# Shaping an antibody interface against CheX

The starting design is an antibody Fv, with a heavy chain (HC) and a light chain (LC), modelled against the chemotaxis protein CheX from Tranquillimonas rosea. All structures and binding effects here come from computation, and none has been measured.

Target sequence: MPDALLLSDRLDHAATAALHADLLARRGTALEVDGRKVTFLGTLAAQLLVSAKKTWAQDGLAFHITPSEDMAAQVDGLGLGEELLDGEAPR

Starting design: VH: EVQLVESGGGVVQPGGSLRLSCAASGFDIFEFGMSWIRQAPGKGLEWVSGILAFDDLTYYRDSVKGRFTISRDNSRKTLYLQMNSLRAEDTAVYYCARRVYDLSTGSLKDYWGQGTTVTVSS VL: DIVMTQTPLSLPVTPGEPASISCRSNQDITPKFRFNALEWYLQKPGQSPRLLIYKISNRASGVPDRFSGSGAGTDFTLRISRVEAEDVGVYYCMQSLSVPITFGQGTKVDIK

Folding the sequences together gives this model.
Amino acid sequence: MPDALLLSDRLDHAATAALHADLLARRGTALEVDGRKVTFLGTLAAQLLVSAKKTWAQDGLAFHITPSEDMAAQVDGLGLGEELLDGEAPR
Amino acid sequence: EVQLVESGGGVVQPGGSLRLSCAASGFDIFEFGMSWIRQAPGKGLEWVSGILAFDDLTYYRDSVKGRFTISRDNSRKTLYLQMNSLRAEDTAVYYCARRVYDLSTGSLKDYWGQGTTVTVSS
Amino acid sequence: DIVMTQTPLSLPVTPGEPASISCRSNQDITPKFRFNALEWYLQKPGQSPRLLIYKISNRASGVPDRFSGSGAGTDFTLRISRVEAEDVGVYYCMQSLSVPITFGQGTKVDIK
């Protein structure tokens, strides 16, 4: 089965290009994104994840992010909780 | 209202060709992944081909790869399935379908046409 | 390819009684996170398929609560708690984890 896409602990500007390539390589399959190690979520990476989630939804394929507590707080601080995390309870 | 209406089916000899059309209304066809699914007489559902949103990335079941081509014309709001080198086993009702996850609720929305019949017989 | 296998293929039922349909995959299609790409469809005679259940257990809009789905890993079940006459038709499970998308063979539910 396709493995989860593991996010690096710091999703800064430099990490975003690699994330973009990883997402493109996985189009055509439903995707789980493992963000449990994320301590920093840069704005560009957040925008990329929003774009990817919209793309997968339009493809009709599931897209799910499991955040760390830090990542969830940073997503909330950007006002993107409903868009990225589906309002799901923390694990 | 989202509607999908298939057309272009008919009777054709083995080795022949047909082009199926799926007229879409109520949405921008470029923005959604779409599929063709078929059902042989008295048989189950079988996914045939798909095209992804915002892209020309296409996928096919192995038995039609190289013979069938999925495409879309965004200005005509129409999805196509070009079927070449038709075989008896391609005889089926062909449906077009669109599915999408609603981002706000996570719910799946699914839309199917009524189908168009393709008969491949000598 | 992910193969979906349904049992039984034919299910005669008496109205008011429960019914269950099994669907098994040859691969785990519920990865350990919240990723559940298993759907159930009903095709009534002469009609296009209709989505009943998505993400294993979520009812689609307008689907009565007598329909429920469950399962994990490779083993999934559709249950009808009290079968009604309008429930006759062919039921399909479908995985949407990866292309090619694949269906089970179908289970024909019919009134005895």
């Amino acid at each position: 089965m396709p493995d989860a896409l593991l996010l690096s602990d710091r999703l800064d500007h430099a990490a975003t290009a690699a994330l973009h390539a990883d997402l493109l390589a996985r189009r055509g399959t439903a995707l789980e994104v493992d963000g449990r190690k994320v301590t920093f979520l840069g704005t560009l990476a957040a925008q990329l994840l929003v774009s990817a989630k919209k793309t997968w939804a339009q493809d009709g394929l599931a897209f799910h992010i499991t955040p760390s507590e830090d990542m969830a707080a940073q997503v909330d601080g950007l006002g993107l909780g409903e868009e990225l995390l589906d309002g799901e309870a923390p694990r | 209202e989202v509607q999908l209406v298939e057309s272009g089916g008919g009777v054709v000899q083995p080795g022949g060709s047909l082009r199926l059309s799926c007229a879409a209304s109520g949405f921008d066809i470029f923005e959604f992944g779409m599929s063709w699914i078929r059902q042989a007489p008295g048989k189950g559902l079988e996914w045939v081909s798909g095209i992804l949103a915002f892209d020309d990335l296409t996928y096919y079941r192995d038995s039609v790869k190289g013979r069938f081509t999925i495409s879309r014309d965004n200005s005509r709001k129409t999805l196509y399935l070009q079927m070449n080198s038709l075989r008896a086993e391609d005889t089926a009702v062909y449906y077009c379908a669109r599915r999408v996850y609603d981002l706000s609720t996570g719910s799946l929305k699914d839309y199917w046409g009524q189908g168009t019949t393709v008969t491949v017989s000598s | 390819d992910i193969v979906m296998t349904q049992t039984p293929l034919s299910l005669p039922v008496t109205p008011g009684e429960p019914a269950s349909i099994s669907c098994r995959s040859n691969q785990d299609i519920t990865p350990k996170f919240r990723f559940n790409a298993l759907e159930w469809y009903l095709q009534k005679p002469g009609q296009s398929p209709r989505l009943l259940i998505y993400k294993i257990s979520n009812r689609a809009s307008g689907v009565p609560d007598r329909f429920s789905g469950s399962g994990a890993g490779t083993d999934f079940t559709l249950r009808i708690s009290r079968v009604e006459a309008e429930d006759v038709g062919v039921y399909y499970c479908m995985q949407s984890l990866s292309v090619p998308i694949t269906f089970g063979q179908g289970t024909k539910v019919d009134i005895k």

Residues are numbered sequentially along each chain, and those without an HC or LC label belong to the target. The HC loops surround the end of a target helix, around Ala57, Gln58 and Asp59, and reach Arg27 nearby. The LC loops lie along Gly28 to Glu32 and the neighboring strand. Each variant is compared with the parent, the best design so far.

## 1. HC F32D

HC Phe32, in CDR-H1, rests against Gln58. What happens when a small acid replaces the ring?

Prediction: The edit is computed to be about neutral. HC Asp32 hydrogen-bonds to Gln58, which may offset the lost packing. The parent stays.

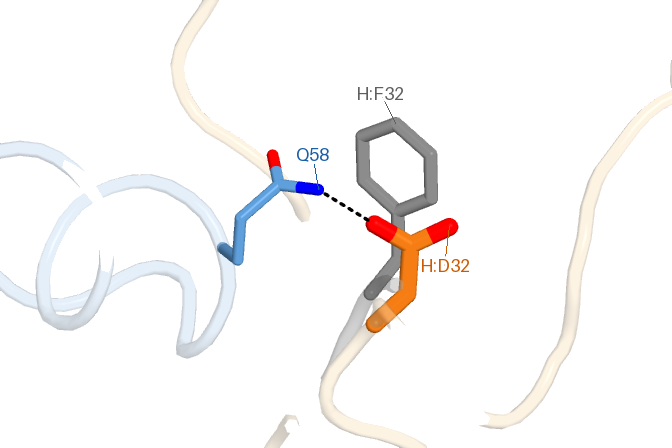
HC F32D beside Gln58, with the old side chain gray, the new one orange and target residues blue. In every panel, a dashed line is a polar contact in that particular model; the text follows the consensus of the predictions, so the two can differ.

## 2. HC A53R and LC F33H

HC Ala53, in CDR-H2, touches Gln58 and bonds through its backbone to Arg27 and Asp59. LC Phe33, in CDR-L1, contacts Ala4, Glu32, Arg36 and Thr66. How do two more polar residues fare?

Prediction: The pair makes little computed difference and is not kept. HC Arg53 adds hydrogen bonds to Thr55 and Gln58 but approaches the like-charged Lys54. LC His33 contacts only Glu32, with a hydrogen bond. Gains and losses may cancel.

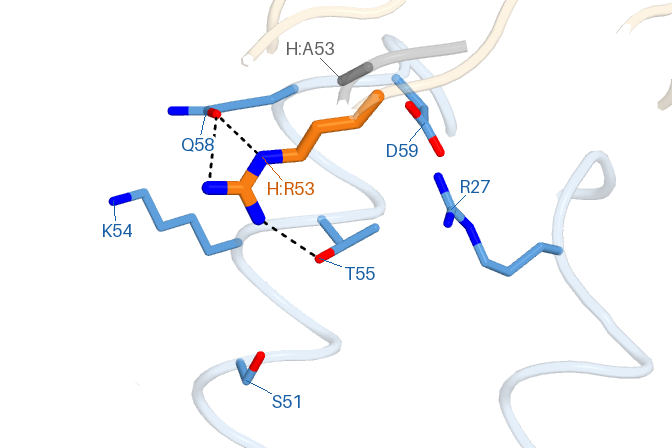
HC A53R among Arg27, Lys54, Thr55, Gln58 and Asp59.

## 3. HC D55V and HC Y101A

HC Asp55 forms a salt bridge with Arg27. HC Tyr101, in CDR-H3, bonds backbone to backbone with Ala57 and covers Ala57, Gly60, Leu61 and Ala62. What do small hydrophobic replacements do?

Prediction: The variant is computed to be strongly unfavorable and cannot be placed reliably on the target. Losing the charge pair, the ring's broad surface or both could be responsible. The parent stays.

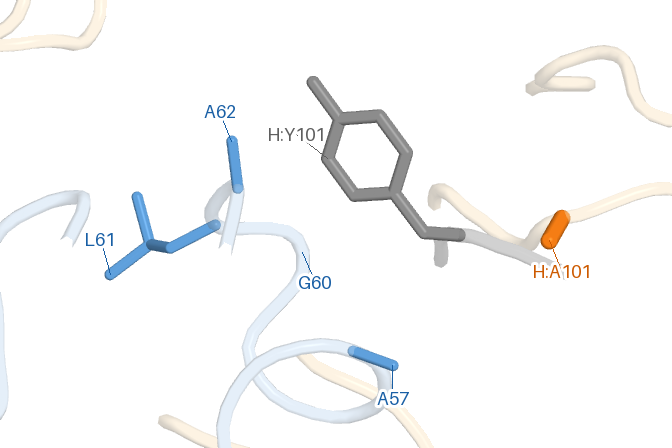
HC Y101A on the parent's pose, with Ala57, Gly60, Leu61 and Ala62.

## 4. HC A53H

HC Ala53 sits by Arg27, Gln58 and Asp59. How does an imidazole ring suit this spot?

Prediction: Histidine is computed to be highly unfavorable and is dropped. It keeps alanine's contacts, though HC Val100 loses touch with Gln58. The contacts do not explain so large a loss, and bulk alone is a poor explanation given that arginine fits in variant 2.

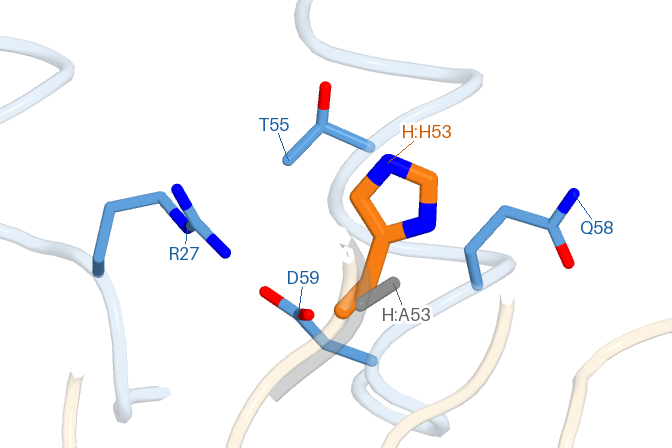
HC A53H with Arg27, Thr55, Gln58 and Asp59.

## 5. HC F32L

HC Phe32 lies against Gln58. What follows from a branched hydrophobic side chain here?

Prediction: This edit is computed to be very unfavorable, leaving no dependable binding pose. Leucine offers neither a flat ring nor aspartate's hydrogen bond, and Gln58 may need one or the other. The parent stays.

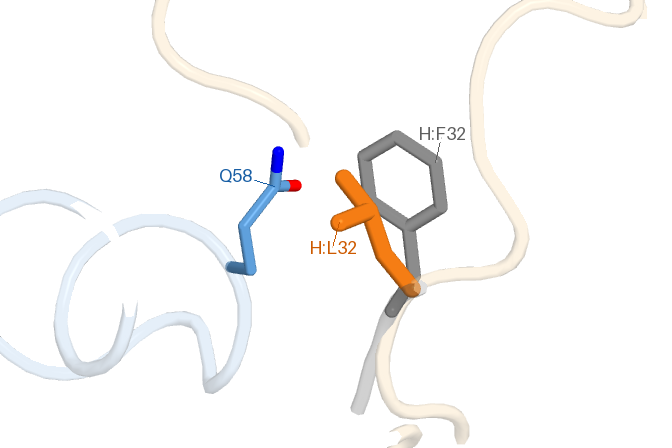
HC F32L on the parent's pose, beside Gln58.

## 6. HC F32Y

HC Phe32 meets Gln58 with its ring. What does adding a hydroxyl do?

Prediction: Tyrosine is computed to be favorable, and this variant becomes the parent. HC Tyr32 still leans on Gln58, with no new hydrogen bond evident. A more polar ring may suit the glutamine amide, but the contacts do not settle the reason.

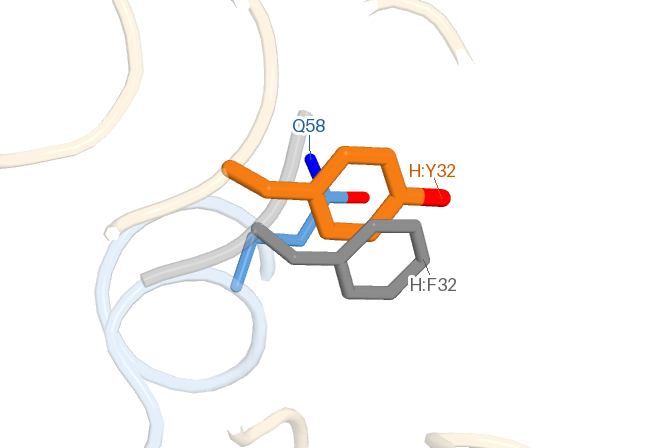
HC F32Y beside Gln58.

## 7. HC V100S and LC F35L

HC Val100, in CDR-H3, touches Gln58. LC Phe35, in CDR-L1, lies across Ala30, Leu31, Glu32 and Ala62. How does shrinking both play out?

Prediction: Together the edits are computed to be favorable, and both carry forward. Each position keeps its partners, and LC Lys32 gains contact with Glu32. Serine may suit the polar Gln58, or leucine may fit the strand better; their effects cannot be separated.

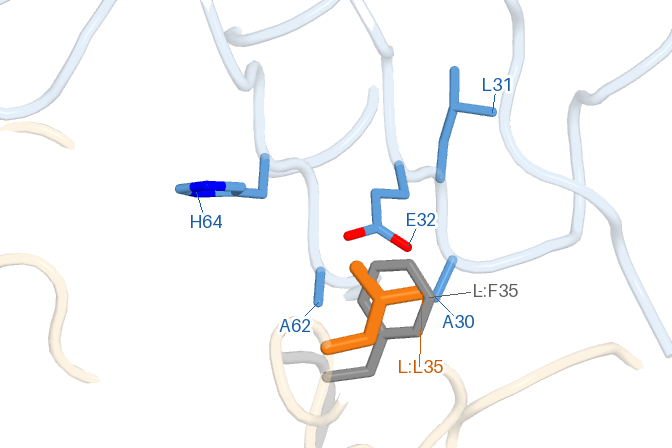
LC F35L with Ala30, Leu31, Glu32, Ala62 and His64.

## 8. HC A53S

HC Ala53 touches Gln58 and holds Arg27 and Asp59 through its backbone. What does a hydroxyl change here?

Prediction: The computed effect is roughly neutral, so the parent stays. HC Ser53 adds side-chain hydrogen bonds to Arg27 and Asp59 but gives up the Gln58 contact, while several contacts shift elsewhere. The new bonds may only repay the cost of shedding water.

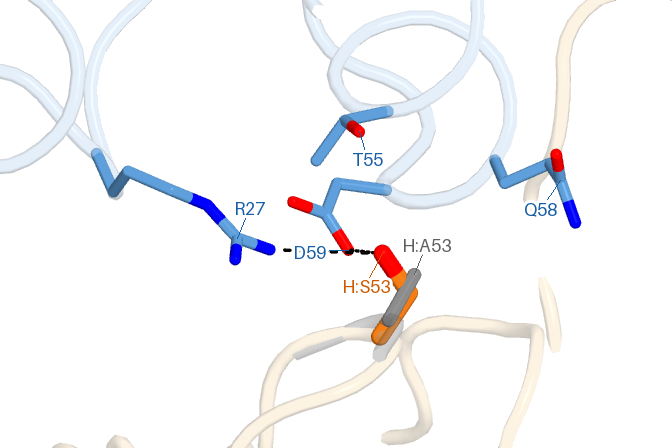
HC A53S with Arg27, Thr55, Gln58 and Asp59.

## 9. HC Y32L

HC Tyr32 sits against Gln58. How does leucine fare in this newer parent?

Prediction: The edit is computed to be strongly unfavorable and is discarded. HC Leu32 makes no lasting target contact, the pose moves, and contacts with Thr55, Gln58 and Gly60 are lost elsewhere. As in variant 5, leucine seems a poor partner for Gln58.

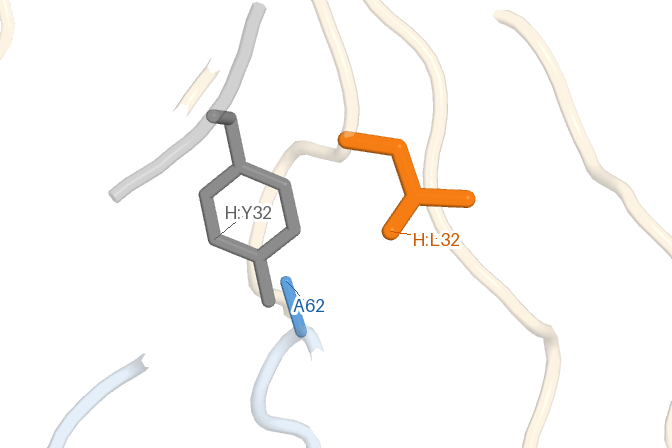
HC Y32L, with the parent laid onto the variant's pose and Ala62 drawn.

## 10. HC Y32W, HC Y101G, LC I29V and LC L35I

HC Tyr32 meets Gln58, and HC Tyr101 covers Ala57, Gly60 and Leu61. LC Ile29 has no regular target partner, while LC Leu35 spans Ala30 to Glu32 and Ala62. What is the combined effect?

Prediction: The set is computed to be highly unfavorable, and none of it is kept. HC Trp32 and LC Ile35 retain their partners, and LC Val29 remains uninvolved. HC Gly101 keeps the backbone bond to Ala57 but loses all the ring's packing. That is a plausible cause, though it is not isolated.

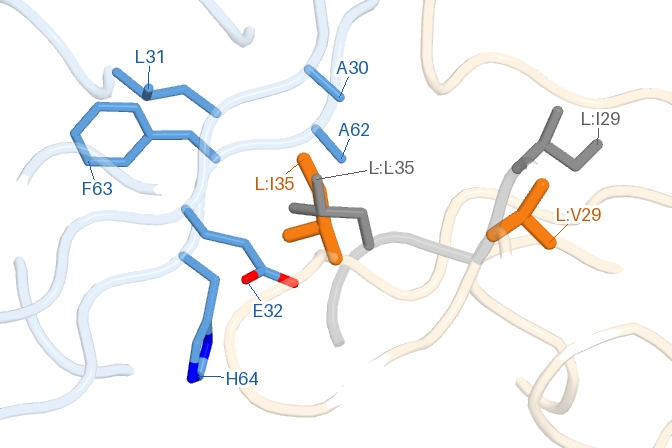
LC L35I and LC I29V, with Ala30 to Glu32 and Ala62 to His64.

## 11. HC L103N

HC Leu103, in CDR-H3, lies on the helix at Lys53, Lys54 and Ala57. What happens with a polar residue of similar size?

Prediction: Asparagine is computed to be about neutral, although it only grazes Lys54 and Ala57. Packing on this lysine-rich patch probably contributes little. The parent stays.

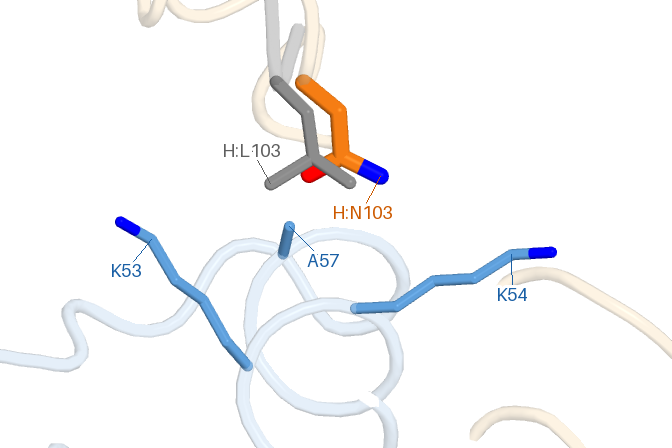
HC L103N with Lys53, Lys54 and Ala57.

## 12. HC A53S, LC K32F, LC V99A and LC I101Y

HC Ala53 contacts Arg27, Gln58 and Asp59, and LC Lys32 touches Glu32. In CDR-L3, LC Val99 touches Gly28 and bonds to its backbone, while LC Ile101 has no consistent partner. What is the combined effect?

Prediction: This combination is computed to be favorable and becomes the parent. HC Ser53 hydrogen-bonds to Arg27, Asp59 and the Thr55 backbone. LC Phe32 meets Ala4 and Glu32, and LC Ala99 keeps the backbone bond. LC Tyr101 reaches Leu61 and hydrogen-bonds to the Gly28 backbone. Since HC A53S alone is neutral in variant 8, the LC edits probably contribute, but no single one can be credited.

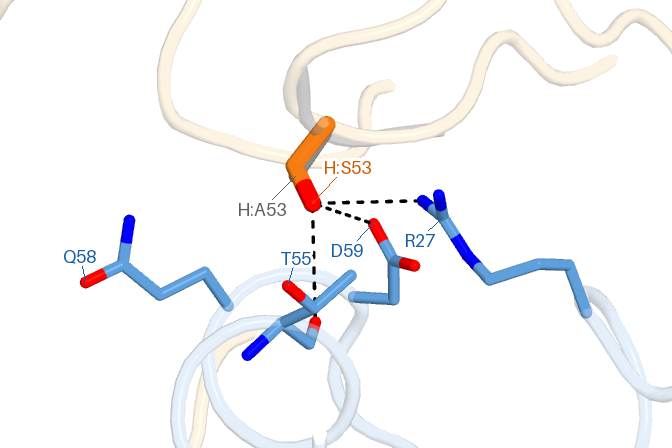
HC A53S with Arg27, Thr55, Gln58 and Asp59.

## 13. HC F54L and HC L57I

In CDR-H2, HC Phe54 brushes Lys54, Thr55 and Gln58, and HC Leu57 rests on Arg27. How do other hydrophobic shapes compare?

Prediction: The computed result is essentially unchanged, and the parent stays. HC Leu54 skims Thr55 and Gln58, and HC Ile57 still meets Arg27, so exact shape may matter little here. LC Arg34 loses its bonds to Glu32 and Thr66 without evident cost.

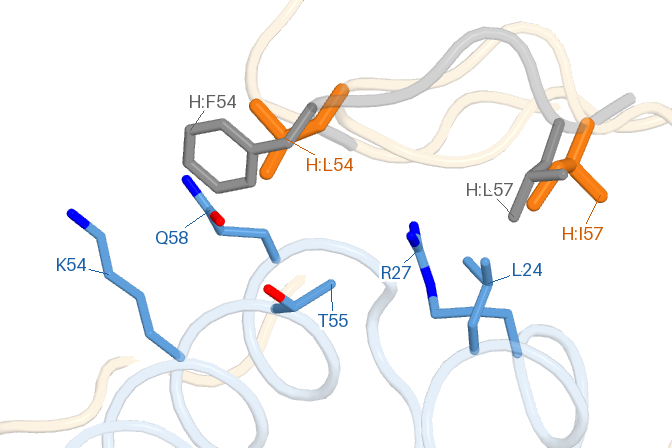
HC L57I and HC F54L with Leu24, Arg27, Lys54, Thr55 and Gln58.

## 14. HC Y32I, HC L52G, HC S53V and HC Y101N

HC Tyr32 meets Gln58, HC Leu52 and HC Ser53 engage Arg27 and Asp59, and HC Tyr101 covers Ala57, Gly60 and Leu61. What comes of changing all three HC loops?

Prediction: The variant is computed to be very unfavorable, with no trustworthy pose, and is dropped. It removes both rings, the leucine's packing and the serine's hydroxyl. The loss likely reflects weakened contact around the helix end, but cannot be pinned on one edit.

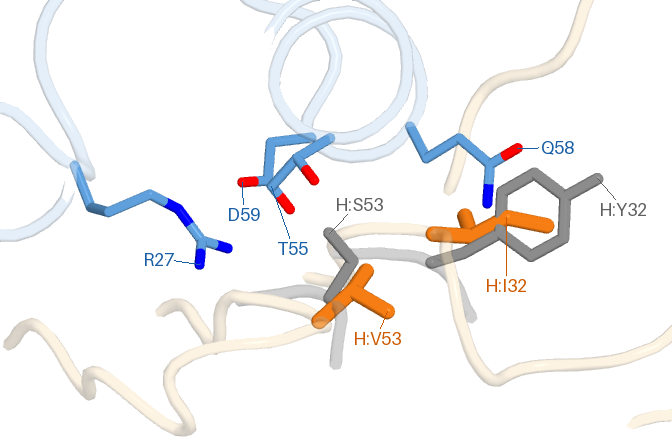
HC S53V and HC Y32I on the parent's pose, with Arg27, Thr55, Gln58 and Asp59.

## 15. LC F32S

LC Phe32 touches Ala4 and Glu32. What does a small polar residue do in its place?

Prediction: The edit is computed to be close to neutral, even though LC Ser32 has no persistent target contact. The ring therefore seems an unlikely source of the gain in variant 12. The parent stays.

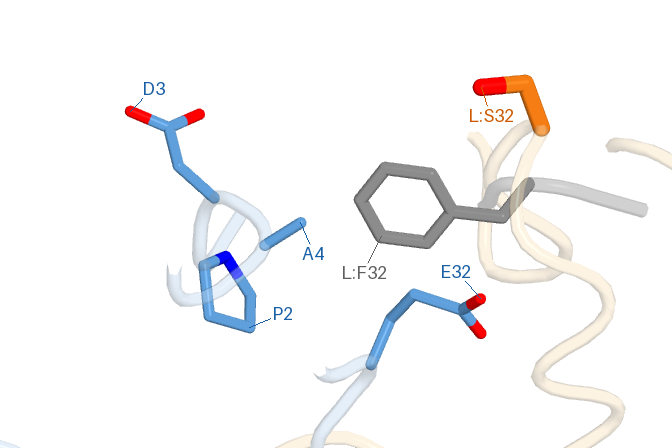
LC F32S with Pro2, Asp3, Ala4 and Glu32.

## The final design and what CheX asks for

Variant 12 is the best overall, with a confidently modelled interface and far better predicted binding than the start. It carries HC F32Y, A53S and V100S, and LC K32F, F35L, V99A and I101Y.

Final design: VH: EVQLVESGGGVVQPGGSLRLSCAASGFDIFEYGMSWIRQAPGKGLEWVSGILSFDDLTYYRDSVKGRFTISRDNSRKTLYLQMNSLRAEDTAVYYCARRSYDLSTGSLKDYWGQGTTVTVSS VL: DIVMTQTPLSLPVTPGEPASISCRSNQDITPFFRLNALEWYLQKPGQSPRLLIYKISNRASGVPDRFSGSGAGTDFTLRISRVEAEDVGVYYCMQSLSAPYTFGQGTKVDIK

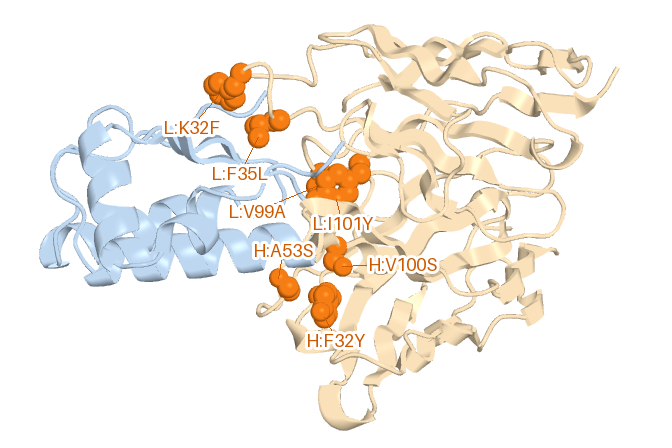
The final complex, with the target pale blue, the binder pale orange and side chains that differ from the start as orange spheres.

The predictions favor a close hold on Ala57 to Leu61 and on the Arg27 to Ala30 loop. Facing Gln58, HC position 32 does best with tyrosine, while phenylalanine and aspartate are workable. HC position 53 accepts alanine or serine. The ring of HC Tyr101 and the salt bridge from HC Asp55 to Arg27 look worth keeping, though neither is tested alone.

HC Ser100, LC Leu35 against the strand, and LC Ala99 and LC Tyr101 by Gly28 are favored as parts of combinations. HC positions 54, 57 and 103 and LC position 32 tolerate the replacements tried. The predictions argue against leucine at HC position 32, histidine at HC position 53, and combinations that strip the ring from HC Tyr101.